A helical lysine of the target, an AsnC/Lrp ligand-binding domain protein from Nitrososphaerota, meets a tryptophan and a pair of aspartates from the antibody Fv designed against it. All structures here are modelled, and every effect on binding is a computed judgement of the interface, not a measurement.

Target: MTITVILHIYVESNKLENVCKLLNSMHEVSDVFEVTGDYDVIAVMEAESVSKFREILKTDLLKIEGIKAITSSIVLHTHKRNGEVLEV

Starting Fv: VH: EVQLVESGGNLVQPGGSLRLSCEVSGFTISKYIMSWVRQAPGQGLEWLSIIWTDGDTYYAESVKDRFTISRPDSKNTLYLQMNSLRAEDTGTYFCARLRPGAGLYMDVWGQGTTVTVSS VL: DIQMTQSPSSLSASVGDRVTITCQASQDINLGLNWYQQKPGKAPKLLIYGADILHTGVSSKFSGSGSGTHFTLTISSLQPEDIATYYCQQGLYLPLSFGGGTKVEIK

Predicted complex (target, then binder):
């Protein structure tokens, strides 16, 4: 059973391409979006558990050069994905 | 179980060519950064090349323009095409899987395949 | 390019000794330093990444420290199964580079 986490990522000036390239190289990460607004990148990832997500966050994600901060949202329930409504 | 198995190492004359293979099991190769690393007999480790998940490549100067790293989409296999081989290319060749963190680190290694370049 | 200098190139110690190996980078690599163990005739094995993070399944007798340009690997109590060559590797910048290795033996 996996969890889905939405990552809201702030990136240093001129590091955006490098950060996206590294996020693209993580098998746990299913989506990487360069966005406007308060954040620079939104990424979607899957993890085996909350504790595994916390490990990846601490040992890998937060260590990537160019990332200033990450705010994460653990998905409680998915109602619709890729255009499909999911049953409860 | 995650596994990397290299093959294709052989005895070859200077100026010759070889293609090394690294068969991957337990993960999808296109989702990871991959590298080749070599070790001359009795010597240390030398990084040779990297292929990113988007297909970008980079080479050590010692092998640039002679070696080509590739990863065809239809196969779970990494390749190293080696042309214009020299005596100094003799050694054991490892493939490695990389993850990003504070820097790139090689979390899984193959057992290696031996290349000998001599007349 | 970043040169990685390991010292000592070899060492011999008694069973149970605390062993320290050092690695120096020619430029600041922040925490981008990894340690590998290679036993004779075998492939390298990751021990520590990101300077001080122990890889899954690796004994806690191994520890790493340092940042910037100076790093250490410590084996808290040397045992016969720790006979190997140890390599540092910087992963922050391309080309990636390894130290020259430290061969560890038992007296």
């Amino acid at each position: 059973m996996t969890i889905t986490v939405i990552l809201h990522i702030y990136v240093e000036s001129n590091k955006l391409e490098n950060v996206c390239k590294l996020l693209n190289s993580m098998h746990e990460v299913s989506d990487v979006f360069e966005v406007t607004g308060d954040y620079d990148v939104i990424a979607v990832m899957e993890a085996e558990s909350v504790s595994k997500f916390r490990e990846i966050l601490k040992t890998d994600l937060l260590k990537i050069e160019g990332i200033k901060a990450i705010t994460s949202s653990i998905v409680l329930h998915t109602h619709k994905r890729n255009g499909e409504v999911l049953e409860v | 179980e995650v596994q990397l198995v290299e093959s294709g190492g052989n005895l070859v004359q200077p100026g010759g060519s070889l293609r090394l293979s690294c068969e991957v099991s337990g993960f999808t190769i296109s989702k990871y950064i991959m590298s080749w690393v070599r070790q001359a007999p009795g010597q240390g480790l030398e990084w040779l090349s990297i292929i990113w998940t988007d297909g970008d490549t980079y080479y050590a100067e010692s092998v640039k323009d002679r070696f080509t790293i590739s990863r065809p989409d239809s196969k779970n296999t990494l390749y190293l095409q080696m042309n214009s081989l020299r005596a100094e290319d003799t050694g054991t060749y490892f493939c490695a899987r990389l993850r990003p963190g504070a820097g790139l680190y090689m979390d899984v290694w193959g057992q290696g395949t031996t290349v000998t370049v001599s007349s | 390019d970043i040169q990685m200098t390991q010292s000592p190139s070899s060492l011999s110690a008694s069973v149970g000794d605390r062993v320290t190996i050092t690695c120096q980078a020619s430029q600041d690599i922040n925490l981008g330093l990894n340690w590998y163990q290679q036993k004779p005739g075998k492939a390298p094995k990751l021990l520590i990444y990101g300077a001080d993070i122990l890889h899954t399944g690796v004994s806690s007798k191994f520890s790493g420290s340092g940042s910037g340009t100076h790093f250490t690997l410590t084996i808290s109590s040397l045992q016969p199964e720790d006979i190997a060559t140890y390599y540092c590797q910087q992963g922050l910048y391309l080309p990636l580079s390894f130290g020259g290795g430290t061969k560890v033996e038992i007296k």

Numbering is sequential along each chain, and binder residues are marked VH or VL. The lysine is target K21. Around it, VH loops cover target L22 and N24 through E28 and reach across to D60, while VL touches target T59 and E65. The starting Fv serves as the initial lead.

## Mutant 1

Under VL L92D, the predicted affinity moves sharply downward. This CDR-L3 leucine rests against target E65, and the mutant yields no reliable pose. An acid near that glutamate may be unfavourable in these particular surroundings.

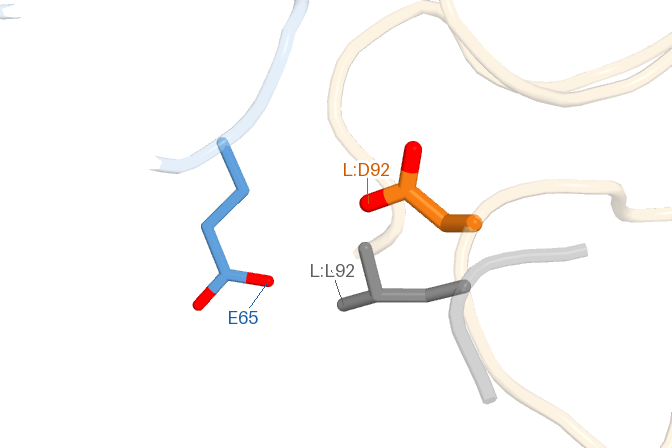
VL L92D beside target E65, with the old side chain gray, the new one orange and target residues blue. These views use one predicted model apiece and draw its polar contacts as dashes; the text follows the consensus of the predictions, so the two can differ.

## Mutant 2

Incorporating VH W52P is expected to reduce affinity greatly. The CDR-H2 tryptophan lies against target K21 and L22, and with proline the model cannot place the Fv confidently. Proline probably forfeits that broad contact and may distort the loop.

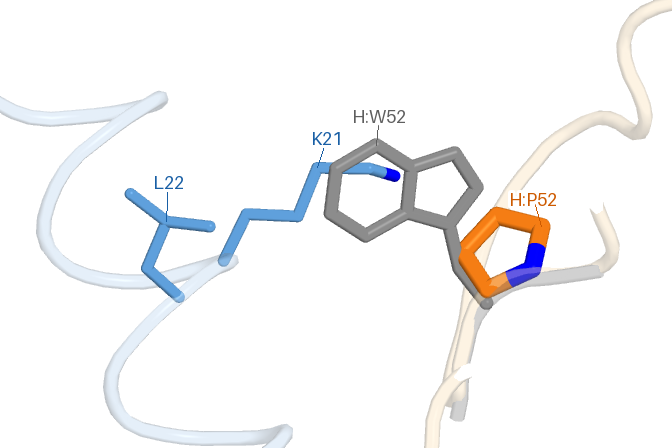
VH W52P, laid onto the lead's pose, with target K21 and L22.

## Mutant 3

Under VL Y93F, L94D and P95G, the modelled interface becomes stronger. None of these CDR-L3 positions touches the target consistently before or after, so contacts do not explain the gain. Replacing proline with glycine could free the loop, but no swap is tested alone. This mutant becomes the current lead.

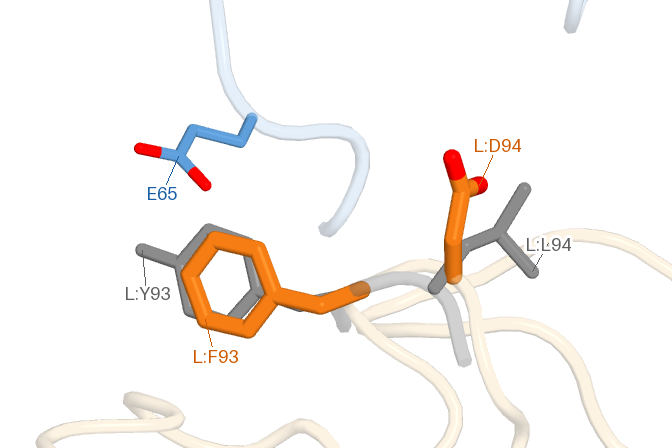
VL Y93F and L94D, shown with target E65.

## Mutant 4

Once VH W52M, R99L and Y105D are adopted, the binder is predicted to hold the target far more loosely. No dependable pose remains. Besides losing the tryptophan, the mutant gives up the CDR-H3 salt bridges from VH R99 to target E28 and D60, and the VH Y105 hydrogen bond to D60. Trading a positive charge for a negative one plausibly suits this acidic patch poorly.

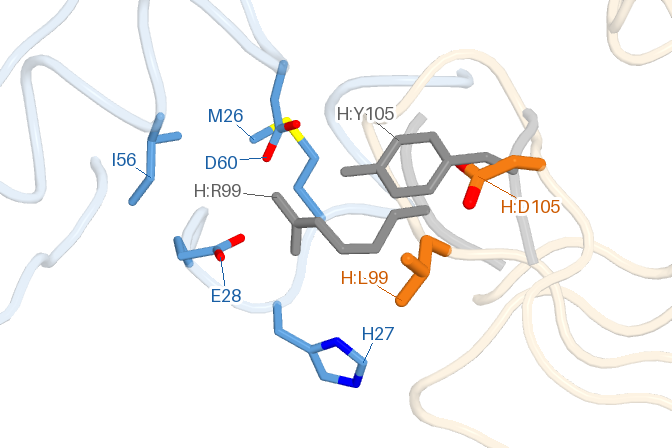
VH R99L and Y105D near target M26, H27, E28, I56 and D60.

## Mutant 5

Under VH Y32K with VL L31D and L92D, computed affinity falls steeply. In the current lead, VH Y32 of CDR-H1 both lies against and hydrogen-bonds to target H27, whereas VL L31 and L92 only graze target K63 and E65, respectively. The mutant has no settled pose. The tyrosine is the most substantial contact removed, making it a suspect.

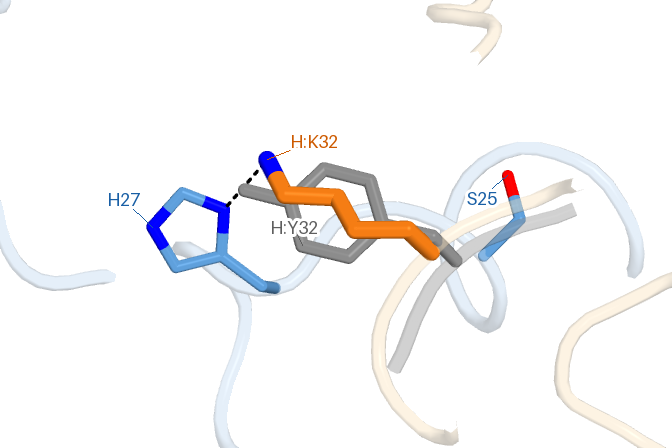
VH Y32K with target S25 and H27.

## Mutant 6

Incorporating VH P100Q and L104P with VL T56S strongly reduces predicted affinity. VH P100 sits on the hydrophobic target residues L22 and M26, while VH L104 brushes target L22 and VL T56 brushes target E55. Removing one CDR-H3 proline and adding another could reshape the loop, although the uncertain pose leaves this open.

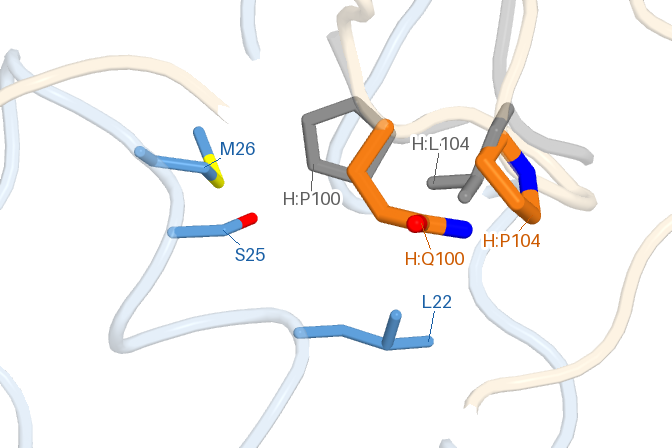
VH P100Q and L104P with target L22, S25 and M26.

## Mutant 7

Under VH D56Q, G101V and Y105N, the interface is expected to become much weaker. The swaps affect a salt bridge to target K21, a glycine skimming target T59, D60, K63 and I64, and a hydrogen bond to target D60. The model finds no convincing arrangement. Valine may crowd the glycine's space, and asparagine may fall short of D60.

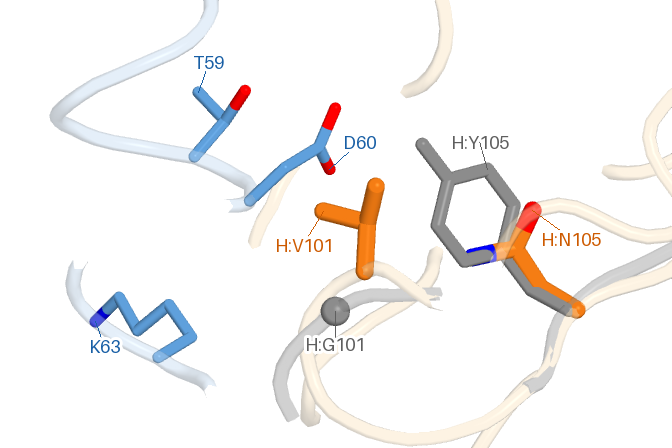
VH G101V and Y105N, laid onto the lead's pose, with target T59, D60 and K63.

## Mutant 8

Once VL N30H, L31D and L92D are adopted, the binder grips the target more tightly in the prediction. In CDR-L1, VL D31 turns a glancing contact with target K63 into a salt bridge, and VL H30 comes just within reach of target E65. VL D92 has no persistent contact. Elsewhere, VL F93 settles onto target N18 and K21, and VH W52 extends to target S25.

The new charge pair plausibly helps, but the swaps share the credit. L92D, costly alone in the starting Fv, is evidently tolerated here, perhaps because the altered loops keep it clear of target E65. This mutant becomes the current lead.

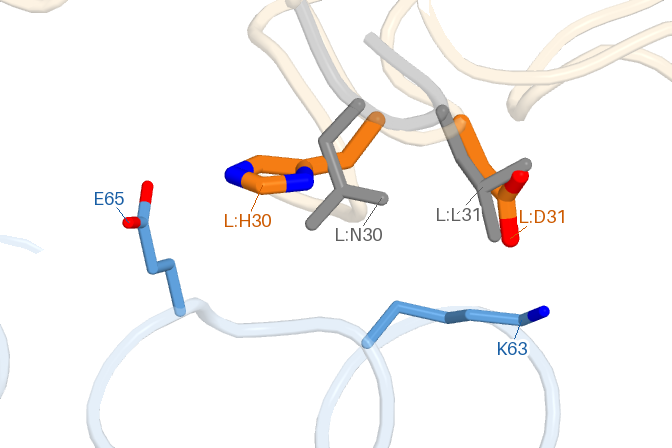
VL L31D and N30H with target K63 and E65.

## Mutant 9

Under VH Y32N and T53K with VL F93Y, predicted affinity drops a long way. VH Y32 engages target H27, VH T53 hydrogen-bonds to the target N24 backbone and touches S25, and VL F93 now covers target N18, K21 and L22. No trustworthy pose survives. Asparagine lacks tyrosine's flat face, and lysine may be too long for the threonine's position.

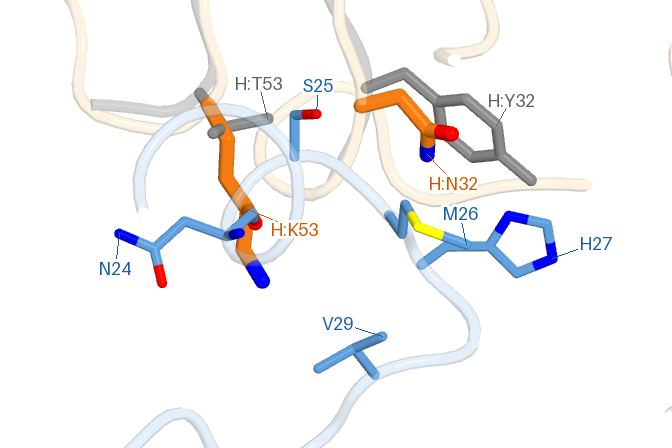
VH T53K and Y32N with target N24, S25, M26, H27 and V29.

## Mutant 10

Incorporating VH D54L lowers the computed affinity. The CDR-H2 aspartate forms a salt bridge with target K21, whereas leucine merely grazes target N24. Since this swap stands alone, the lost charge pair is the likely cause.

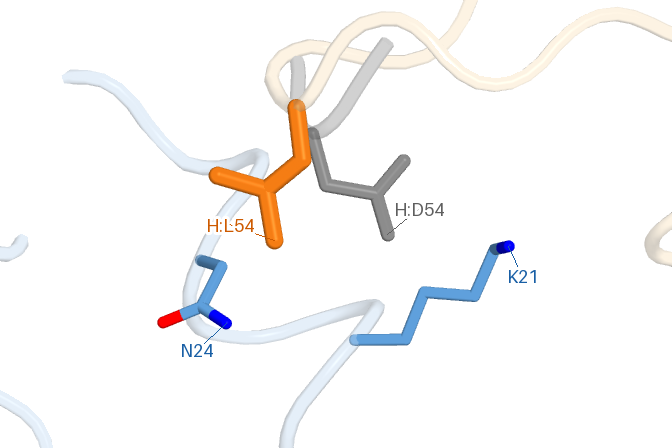
VH D54L with target K21 and N24.

## Mutant 11

Under VH D54K and D56E with VL F93I, the modelled interface weakens greatly. VH K54 loses the salt bridge to target K21, although VH E56 keeps its own and VH Y58 gains a hydrogen bond there. VL I93 still contacts target N18 and L22 but leaves K21. The target lysine thus loses both an acid and an aromatic neighbour, which may account for the decline.

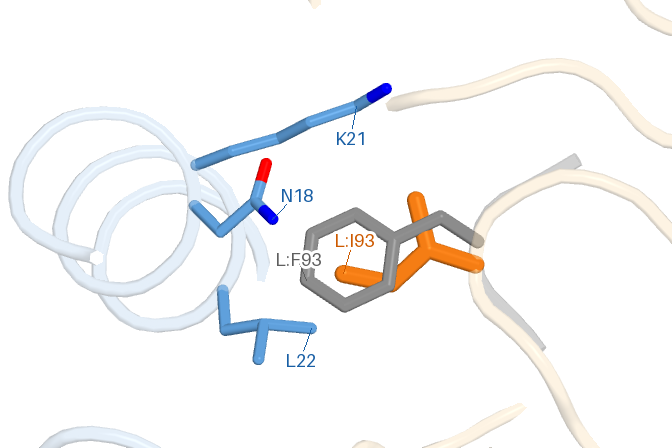
VL F93I with target N18, K21 and L22.

## Mutant 12

Once VH I33F is adopted, the binder is expected to bind far more loosely. The CDR-H1 isoleucine fits against target S25, and phenylalanine leaves the complex without a credible pose. There is probably too little room for the ring.

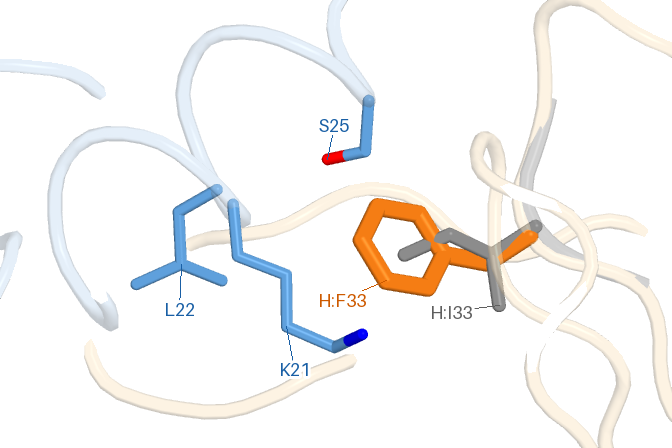
VH I33F, laid onto the lead's pose, with target K21, L22 and S25.

## Mutant 13

Under VH Y32V and P100I with VL F93Y, predicted affinity declines sharply. These positions cover target H27, L22 with M26, and N18 with K21 and L22, respectively. The pose becomes unreliable even though valine and isoleucine are hydrophobic, suggesting that shape matters too, but the swaps cannot be separated.

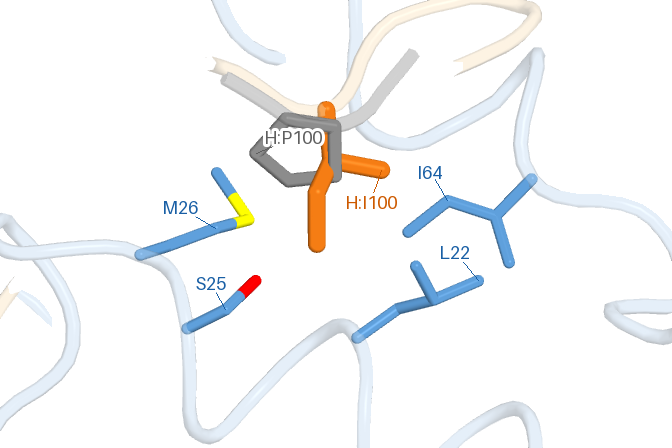
VH P100I, laid onto the lead's pose, with target L22, S25, M26 and I64.

## Mutant 14

Incorporating VL Y49K boosts predicted affinity greatly. This framework tyrosine simply leans on target T59, whereas lysine hydrogen-bonds to T59 and forms a salt bridge with target D60. Nearby, VH Y105 adds packing on target D60, VL I53 reaches target K63, and VL T56 hydrogen-bonds to target E55. A long, positive side chain appears to complement this acidic helix. This mutant becomes the current lead.

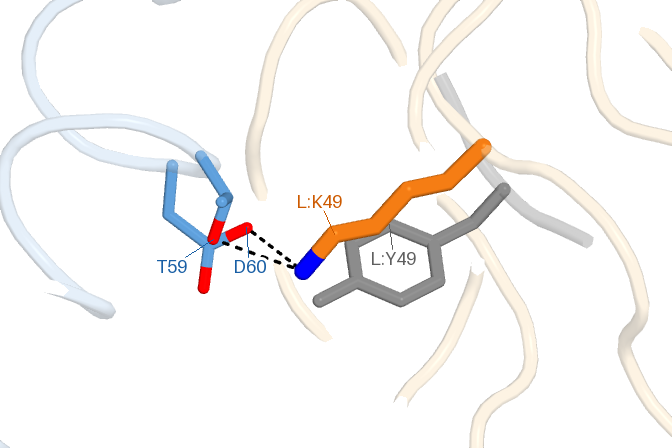
VL Y49K with target T59 and D60.

## Mutant 15

Under VH W52V and R99K with VL K49H, the computed interface becomes much weaker. VH V52 retains only a faint contact with target S25. VH K99 keeps its charge but loses the salt bridges to target E28 and D60, suggesting that arginine's reach and forked tip matter. VL H49 only skims target T59 and D60, and VL T56 releases target E55. A new hydrogen bond from VH T53 to target S25 does not compensate.

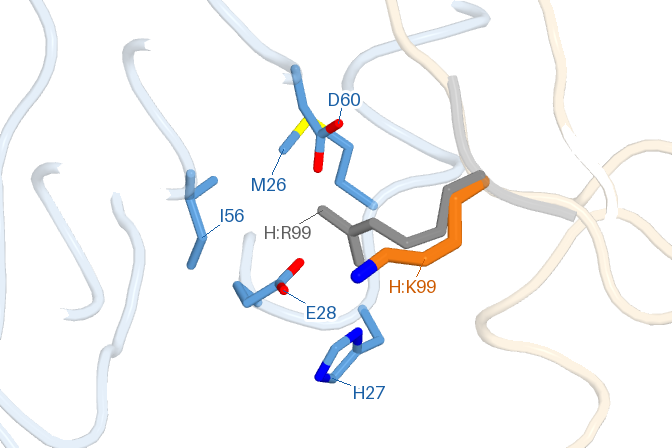
VH R99K with target M26, H27, E28, I56 and D60.

## Mutant 16

Once VH D56Q is adopted, the binder is predicted to bind about as before. A hydrogen bond to target K21 replaces the salt bridge, so a neutral polar partner seems sufficient here while VH D54 remains. This also shifts suspicion in mutant 7 toward its other swaps. The current lead is kept.

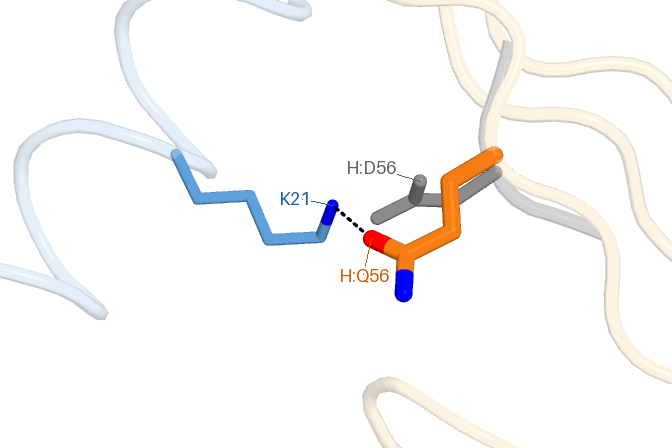
VH D56Q with target K21.

## Mutant 17

Under VH W52F and L104I with VL K49E, expected affinity moves far downward. VH F52 keeps target K21 but no longer covers L22 and S25, and VH I104 grazes target L22 as leucine did. VL E49 puts a negative charge beside target D60. Repulsion and reduced coverage probably outweigh an added hydrogen bond between VH T53 and target S25.

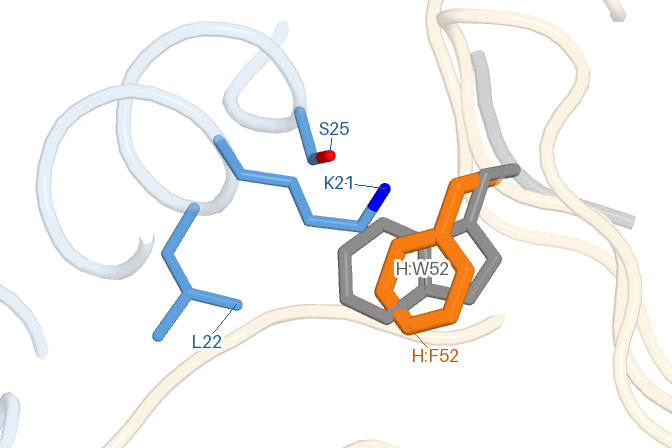
VH W52F with target K21, L22 and S25.

## Mutant 18

Incorporating VH D54N and G101T with VL F93M is predicted to cut affinity severely. VH N54 gives up the salt bridge and only brushes target K21, while VL M93 preserves phenylalanine's contacts. VH T101 hydrogen-bonds to the target D60 backbone, but VH Y105 stops packing on D60 and VL K49 loses its bond to target T59, perhaps through crowding. VH T53 trades the target N24 backbone for S25. New contacts from VH Y58 to target K21 and VH P100 to target S25 do not offset the losses.

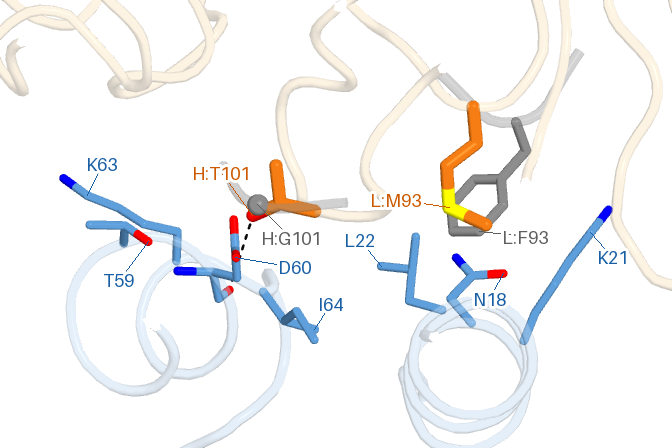
VL F93M and VH G101T with target N18, K21, L22, T59, D60, K63 and I64.

## Final design

Mutant 14 is the best design overall, with a confidently modelled interface and much stronger predicted binding than the start. VH is unchanged, while VL carries N30H, L31D, Y49K, L92D, Y93F, L94D and P95G. In the final model, VL H30 also hydrogen-bonds to target E65, and VH A102 rests on target K63.

Final Fv: VH: EVQLVESGGNLVQPGGSLRLSCEVSGFTISKYIMSWVRQAPGQGLEWLSIIWTDGDTYYAESVKDRFTISRPDSKNTLYLQMNSLRAEDTGTYFCARLRPGAGLYMDVWGQGTTVTVSS VL: DIQMTQSPSSLSASVGDRVTITCQASQDIHDGLNWYQQKPGKAPKLLIKGADILHTGVSSKFSGSGSGTHFTLTISSLQPEDIATYYCQQGDFDGLSFGGGTKVEIK

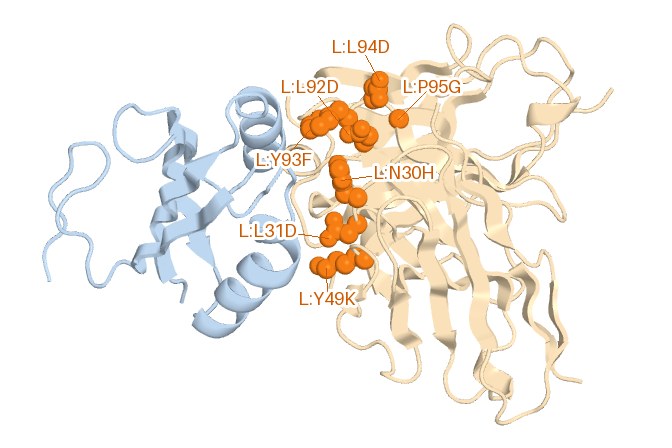
The final complex, with the target pale blue, the binder pale orange and side chains that differ from the start as orange spheres.

## What the target wants

Around target K21 and L22, the predictions favor a broad aromatic at VH 52, an acid at VH 54 and hydrophobic cover from VL 93, while VH 56 can be acidic or neutral and polar. Along target N24 through H27, they favor the original VH Y32, I33, T53 and P100, although only I33 is tested alone.

On the acidic side, they favor lysine at VL 49 for target T59 and D60, the clearest single gain. Evidence from combined swaps also supports VH R99 spanning target E28 and D60, VH Y105 at D60, and VL D31 and H30 facing target K63 and E65.

The predictions argue against acids beside target D60, loss of the VH 54 charge, smaller residues at VH 52, and extra bulk at VH 33 and possibly VH 101. An acid at VL 92 is best avoided unless the neighbouring loop swaps accompany it.